The target is a BolA family transcriptional regulator from an unclassified gammaproteobacterium, and the sequence used may be one domain of it. The site spans a helix face running from Asp5 to Gln13, a loop at Ala16 and Pro17, and a strand from Thr18 to Val22, with Glu49 and Asp85 nearby.

Target sequence: MNDGDLIRERLLQAFAPTYLQVIDESEQHIGHAGYQGGGKHFAIMIASEAFKDLDRVSIHRKIYAVLSDRMPHAIHALRITVIKD

Starting design: QVQLVESGGGVVQTGDSLMLSCTVSGHTSSVFLLGWFRQTPRKQREFVAAIYISVGTPIYGNSVKGRFTVSRDNAKNMVYLRMNSLKPEDTAVYFCAVKLNKDVYVYIPEEYDYWGQGTQVTVSS

In silico complex, binder last:
């Protein structure tokens, strides 16, 4: 199971999203990835009722907490876009 | 490459419970999301509930939240929709549908790749 699939499965389980895309952006950062030792870059676009009434900082903290054991060595950078339903 | 058969529909009274089943066959390991939709004769298909097959996480439409439960049995390739506290407004043909693509947009029927034939649920006053 690749890292993108792992991220997806964890977010599905944690937040039951109604919209989710997980995009591996590591090729867009080839120069940076080589400089930084090869960790991967992911974009996450996500909508969930679990985020209702939460501010952006709280939502980002929850997403990072779900993935924290994989950072920074496997997941170097996350770009998170929260979609309002 | 995936076939779906709904079962368990019928005629019940207001307040009753009913369980629908969706039997999934064919390339079942490729199924990412299974959704339940319902339709009355003059309305568009309405999202009812869905379940992510790999993780078992459910999603519910607002009109059924708290009354319906979706669950899965991956060993039997079956998904269930347990409907409690049924109302006349729940009367419809119920369809199961599956999505193979891992991009998630749960509510849109056009995002689902394979559909069952439907099973009628009728709730009498």
């Amino acid at each position: 199971m690749n890292d993108g699939d792992l991220i997806r499965e964890r977010l599905l389980q944690a937040f039951a999203p109604t919209y989710l895309q997980v995009i591996d952006e590591s090729e867009q950062h080839i120069g940076h990835a080589g400089y930084q030792g090869g960790g991967k870059h992911f974009a996450i676009m996500i909508a969930s009722e679990a985020f209702k009434d939460l501010d952006r900082v709280s939502i980002h903290r929850k997403i990072y907490a779900v993935l924290s054991d994989r950072m920074p060595h496997a997941i170097h950078a996350l770009r998170i876009t929260v979609i309002k339903d | 490459q995936v076939q779906l058969v709904e079962s368990g529909g019928g005629v019940v009274q207001t307040g009753d419970s009913l369980m629908l089943s969706c039997t999934v066959s064919g390339h079942t390991s490729s199924v990412f999301l299974l959704g339940w939709f319902r339709q009355t004769p003059r309305k568009q298909r309405e999202f009812v509930a869905a379940i992510y097959i790999s993780v078992g996480t459910p999603i519910y439409g607002n009109s059924v939240k708290g009354r319906f439960t979706v669950s899965r049995d991956n060993a039997k390739n079956m998904v269930y929709l347990r409907m409690n506290s049924l109302k006349p407004e729940d009367t419809a043909v119920y369809f199961c549908a599956v999505k193979l693509n891992k991009d998630v947009y749960v509510y849109i029927p056009e995002e689902y790749d394979y559909w069952g034939q439907g099973t009628q649920v009728t709730v009498s006053s």

The binder was a 125-residue nanobody, numbered sequentially along its chain rather than by an antibody scheme. Every structure and binding effect here was computed by a prediction model, not measured. Each trial altered the best design so far, called the template.

## Trial 1: Two positions in CDR2

V55F/T57F was predicted to bind far more weakly. Val55 had rested against the target's Glu9 and Leu12, while Thr57 touched Leu12 and Ala16 and hydrogen-bonded to the Leu12 backbone. The variant had no reliable pose. Two rings may have been too bulky so near the helix, though neither can be blamed individually.

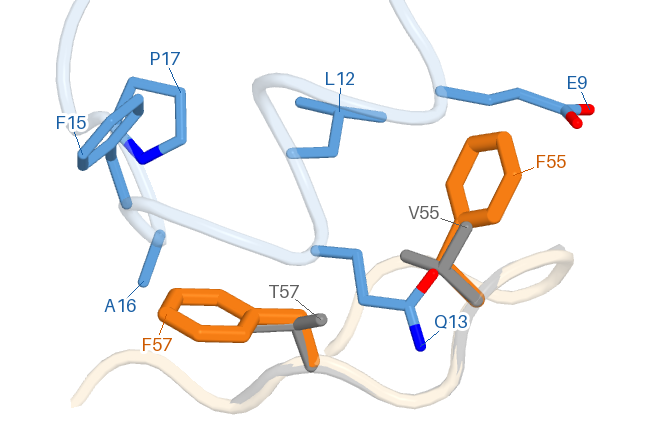
V55F/T57F overlaid on the template's pose near target Glu9, Leu12 and Ala16, with old side chains gray, new ones orange and target residues blue. These views use one predicted model apiece and draw its polar contacts as dashes; some don't hold up in repeat predictions, and the text doesn't count them.

## Trial 2: Aspartate at 57

T57D alone also gave much weaker predicted binding, with no dependable placement on the target. Aspartate lacks the hydroxyl and methyl of threonine, and it probably brought an unpaired charge against the target's nonpolar Leu12 and Ala16.

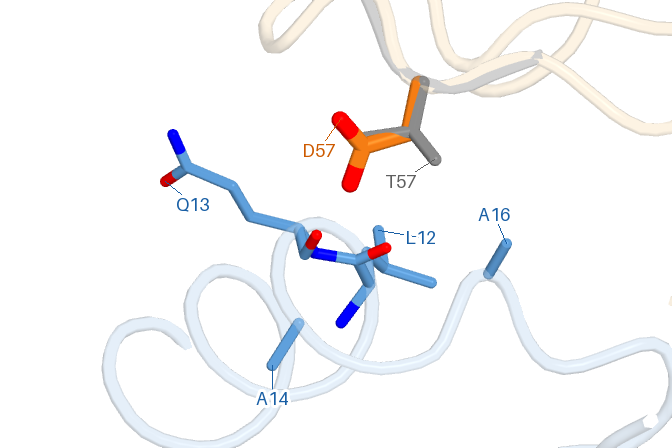
T57D overlaid on the template's pose, beside target Leu12, Gln13 and Ala16.

## Trial 3: Isoleucine at 105

With Y105I in CDR3, the nanobody was predicted to bind more weakly. Isoleucine still touched the target's Tyr19, as tyrosine had, but contacts disappeared elsewhere: Phe32 with target Arg8, Val55 with Glu9, and the salt bridge from Lys102 to Asp5. The aromatic ring may have helped seat the whole binder.

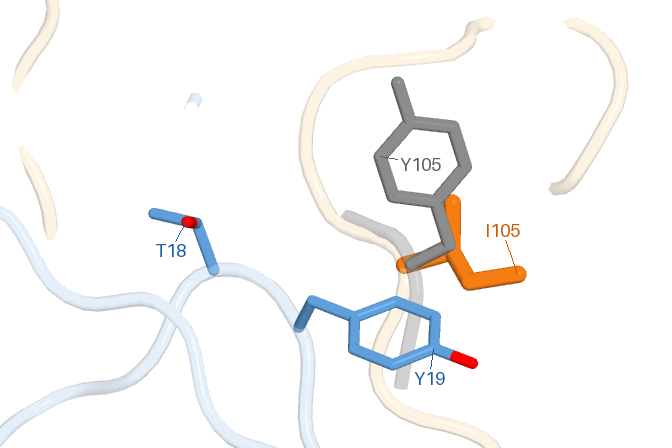
Y105I next to target Thr18 and Tyr19.

## Trial 4: Positions 57 and 107

T57V/Y107K was predicted to bind more tightly and became the template. Valine gave up threonine's hydrogen bond and its contact with the target's Leu12, lying against Gln13 and Ala16 instead. In CDR3, Tyr107 had leaned on the target's Thr18, whereas lysine formed a salt bridge with Glu49. A compact nonpolar group and a complementary charge both make chemical sense here, but their contributions cannot be separated.

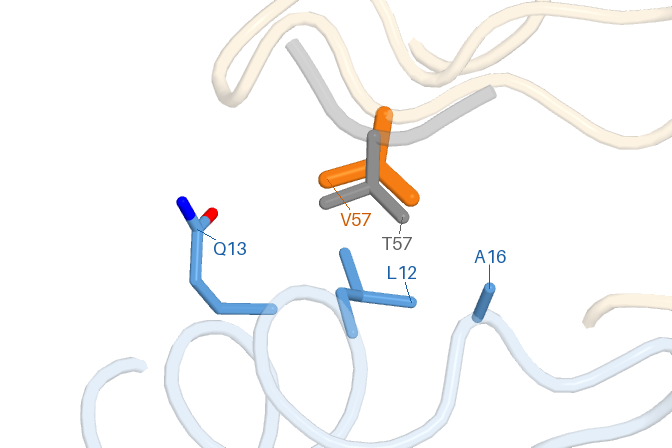
T57V beside target Leu12, Gln13 and Ala16.

## Trial 5: Glutamine at 99

Predicted binding fell sharply with K99Q, and the model could not settle on a pose. Lys99 had made no consistent contact with the target, so the interface does not explain this. It may have supported the shape of CDR3.

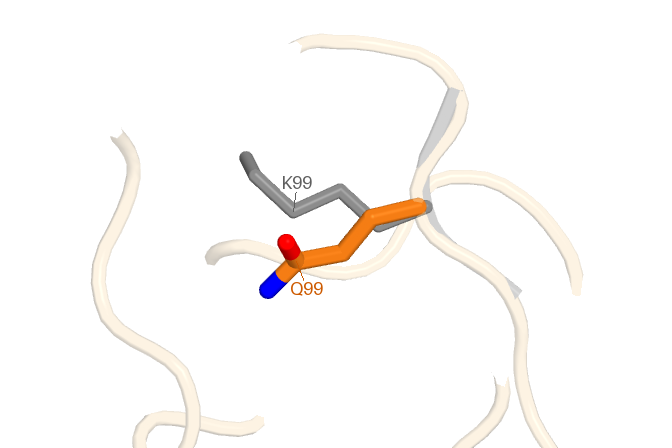
K99Q overlaid on the template's pose, with no target residue close enough to draw.

## Trial 6: Positions 32 and 52

F32W/Y52T was expected to bind far more weakly. Phe32 in CDR1 had covered the target's Arg8 and Leu12, and Tyr52 in CDR2 had touched Leu12 while hydrogen-bonding to the Pro17 backbone. No trustworthy pose remained. Tryptophan may have crowded the helix, or threonine may have been too short to stand in for tyrosine.

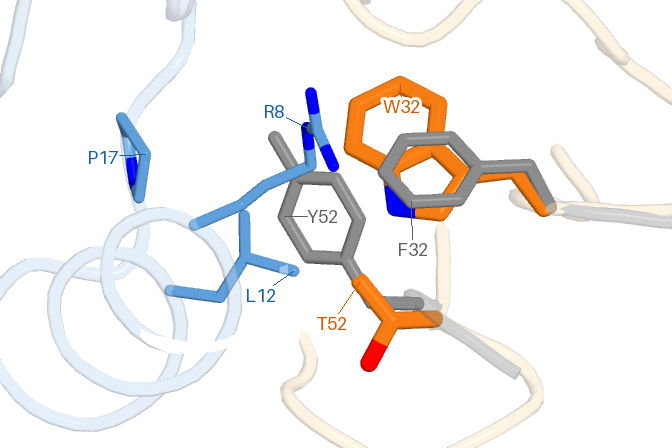
F32W/Y52T overlaid on the template's pose, around target Arg8, Leu12 and Pro17.

## Trial 7: Positions 102 and 104

For K102Q/V104W, the prediction was again much weaker binding. Lys102 had formed a salt bridge with the target's Asp5 and lain along Arg8 despite their like charges, while Val104 paired backbone to backbone with Leu20. The variant could not be placed with confidence. Glutamine cannot form that salt bridge, and a bulky tryptophan may have disturbed the backbone pairing.

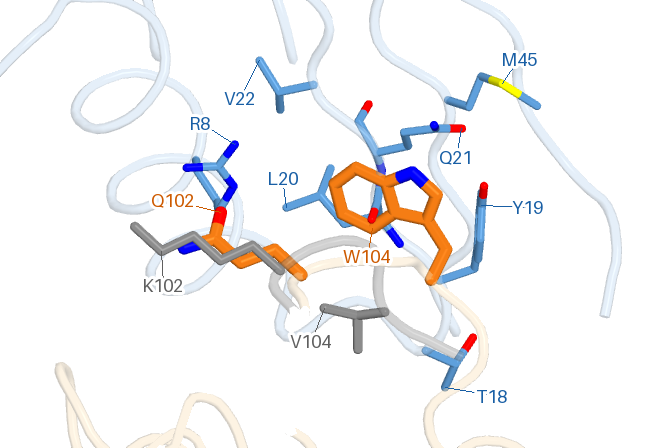
K102Q/V104W overlaid on the template's pose, near target Arg8 and the strand from Thr18 to Val22.

## Trial 8: Leucine at 106

V106L was predicted to weaken binding. Like valine, leucine touched the target's Thr18 and kept a backbone hydrogen bond to it, so the contacts offer no explanation. Valine's greater preference for an extended strand shape is one possibility.

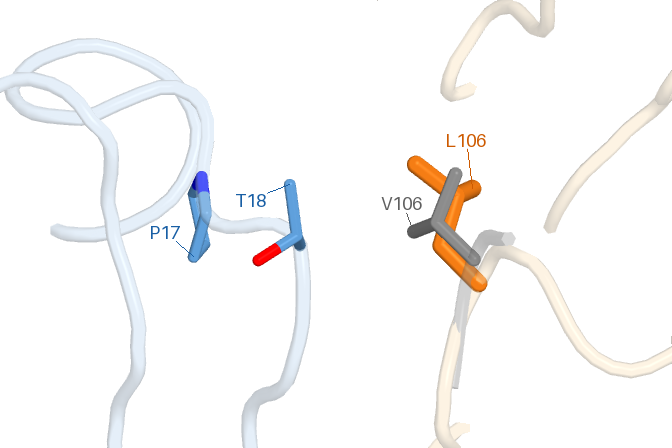
V106L beside target Pro17 and Thr18.

## Trial 9: Isoleucine at 104

The V104I variant was also predicted to bind more weakly. Valine's backbone hydrogen bond with the target's Leu20 gave way to simple packing against that residue. One added carbon may have nudged CDR3 out of alignment with the strand.

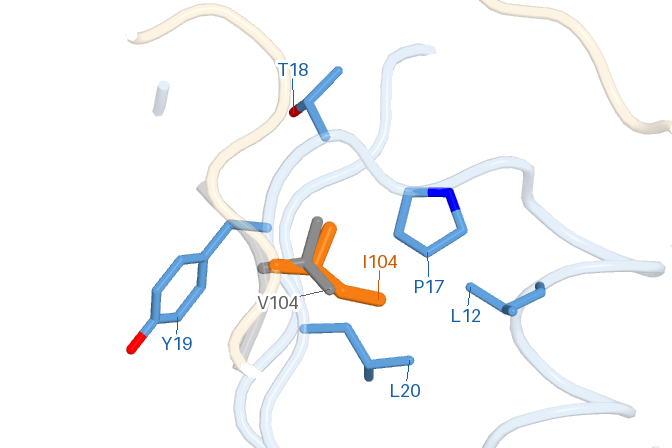
V104I near target Thr18, Tyr19 and Leu20.

## Trial 10: Positions 52 and 103

Y52F/D103G brought a large drop in predicted binding. Phenylalanine kept the contact with the target's Leu12 but, lacking a hydroxyl, lost the hydrogen bond to Pro17. Asp103 had touched the target's Gln21, whereas glycine made a backbone hydrogen bond with Leu20. That new bond apparently did not make up for the missing hydroxyl, the missing aspartate, or both.

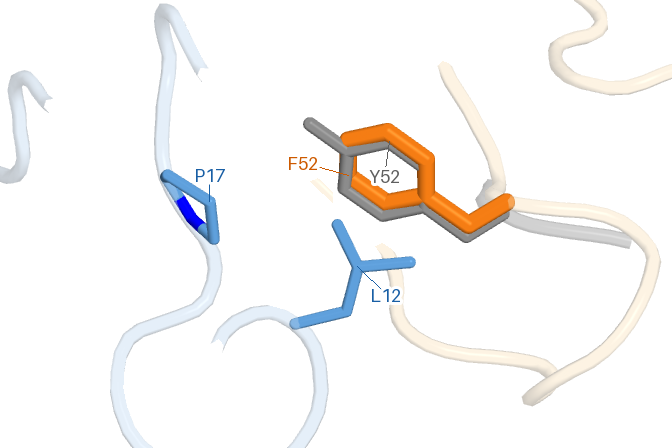
Y52F beside target Leu12 and Pro17.

## Trial 11: Positions 52 and 59

Y52Q/I59L was predicted to bind much more weakly, and its pose was uncertain. Tyr52 had engaged the target's Leu12 and Pro17, and Ile59 had rested on Ala16 and Thr18. Glutamine can donate a hydrogen bond but offers no ring to lay on Leu12, while leucine branches differently from isoleucine. Either could have spoiled the fit.

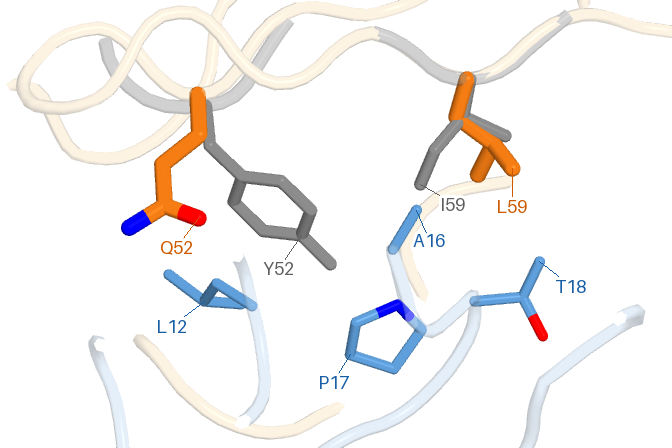
Y52Q/I59L overlaid on the template's pose, near target Leu12, Ala16, Pro17 and Thr18.

## Trial 12: Arginine at 104

V104R was predicted to bind more tightly and was carried forward. Arginine preserved valine's backbone hydrogen bond with the target's Leu20 and added no contact of its own. Its neighbor Asp103, however, gained a salt bridge with the target's Arg8 and packing against Leu20. The benefit therefore seems indirect: a flexible side chain, unbranched near the backbone, may have let the loop settle in a way that valine and isoleucine did not.

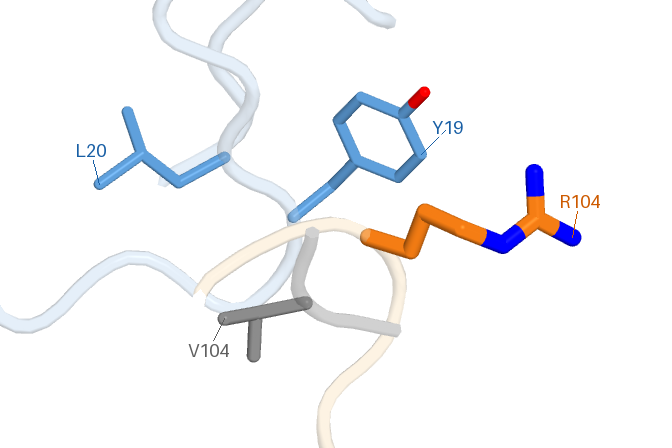
V104R beside target Tyr19 and Leu20.

## Trial 13: Positions 102 and 105

With K102S/Y105M, predicted binding became far weaker. Serine lost lysine's salt bridge to the target's Asp5 and only grazed Arg8, Leu20 and Gln21, while methionine retained tyrosine's contact with Tyr19. The binder shifted, breaking the links from Asp103 to Arg8 and Leu20 and the backbone bond from Arg104 to Leu20. Losing the charge, the ring or both probably unseated CDR3.

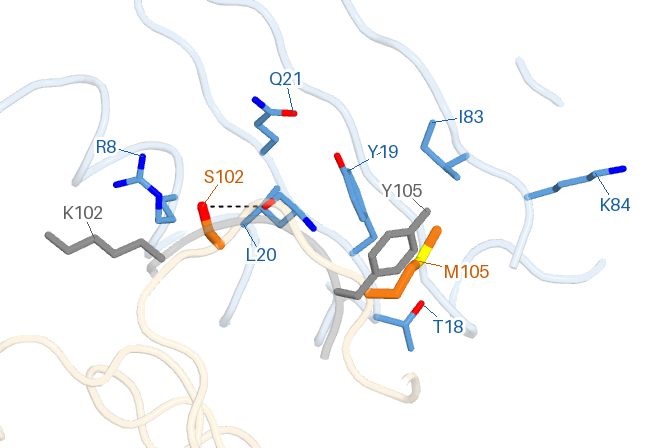
K102S/Y105M near target Arg8, Tyr19, Leu20 and Gln21.

## Trial 14: Positions 52 and 104

Y52F/R104V was predicted to bind far more weakly. Phenylalanine again touched the target's Leu12 without bonding to Pro17. Valine kept the backbone bond to Leu20 and added packing on Tyr19 and Leu20, but Asp103 lost its hold on Arg8 and Leu20.

New contacts from Ile59 to target Thr18 and from Tyr105 to Gln21 did not compensate. Since this trial also undid an earlier gain, the loss cannot be assigned to the missing hydroxyl alone.

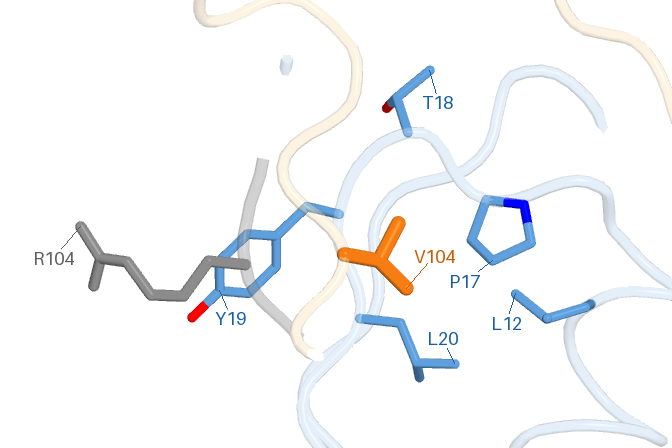
R104V near target Thr18, Tyr19 and Leu20.

## Trial 15: Positions 32 and 110

F32Y/E110G gave tighter predicted binding and became the template. Tyrosine covered the target's Arg8 and Leu12 just as phenylalanine had, and neither glutamate nor glycine at 110 made a lasting target contact. Elsewhere, Tyr52 gained a contact with the target's Ala16. The added hydroxyl might suit the polar surroundings of Arg8, or glycine might relax CDR3, but the contacts do not settle which change mattered.

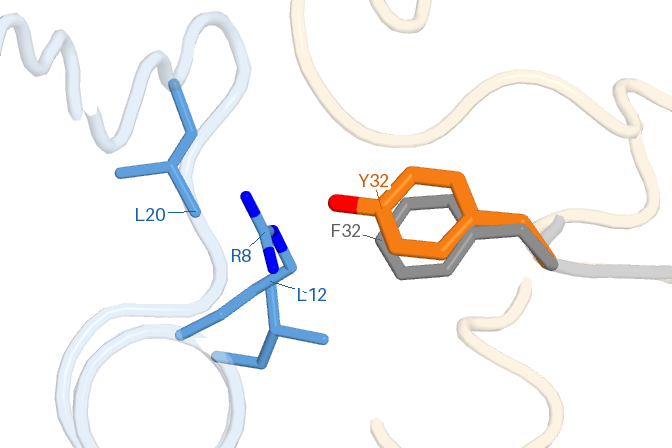
F32Y beside target Arg8, Leu12 and Leu20.

## Trial 16: Arginine at 105

Y105R was expected to bind much more weakly. Tyr105 had lain against the target's Tyr19 and Asp85, and arginine left no convincing pose. Although a positive charge might seem a good partner for Asp85, this result and the isoleucine and methionine variants suggest that the ring mattered more.

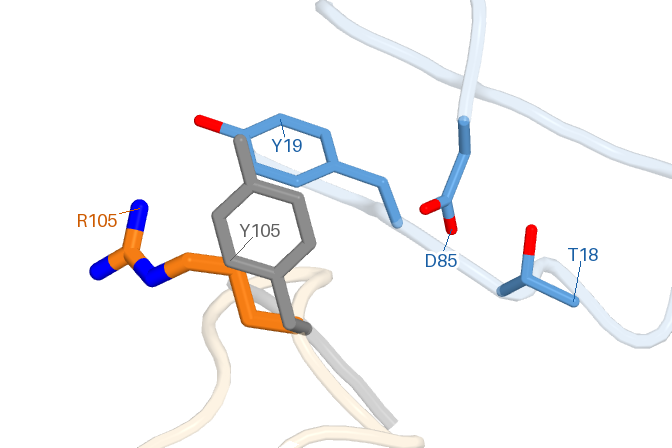
Y105R overlaid on the template's pose, near target Thr18, Tyr19 and Asp85.

## The resulting design

The best design came from trial 15 and carried F32Y/T57V/V104R/Y107K/E110G. It was predicted to bind far more tightly than the starting nanobody, with a confidently modelled interface.

Final design: QVQLVESGGGVVQTGDSLMLSCTVSGHTSSVYLLGWFRQTPRKQREFVAAIYISVGVPIYGNSVKGRFTVSRDNAKNMVYLRMNSLKPEDTAVYFCAVKLNKDRYVKIPGEYDYWGQGTQVTVSS

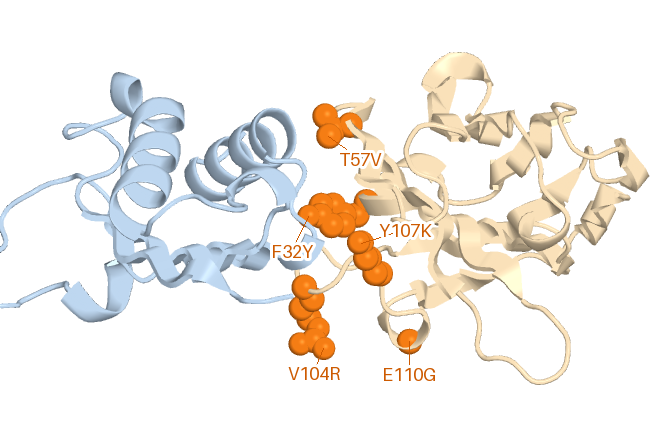
The final complex, with the target pale blue, the binder pale orange and side chains that differ from the start shown as orange spheres.

## What this target wants

On the helix and adjoining loop, the predictions favor aromatic rings flanked by compact nonpolar side chains. The binder's Tyr32 covered target Arg8 and Leu12, and Tyr52 touched Leu12, Ala16 and Pro17 while bonding to the Pro17 backbone. Every variant that replaced Tyr52 fared much worse, though each carried a second change. Val55, Val57 and Ile59 filled in around the target's Leu12, Gln13 and Ala16.

Along the strand, they favor backbone pairing from binder positions 104 and 106 to target Leu20 and Thr18, with arginine at 104, valine at 106 and tyrosine between them against Tyr19. The binder's Lys102 and Asp103 supplied complementary charges for target Asp5 and Arg8. Lys107 arrived with a predicted gain, but its salt bridge to Glu49 was not part of the final interface.

The predictions argue against aspartate at 57, paired bulky rings at 55 and 57, extra nonpolar bulk at 104 or 106, and giving up the ring at 105. They also favor keeping Lys102, although it was never changed alone, and Lys99, which mattered without any steady contact with the target.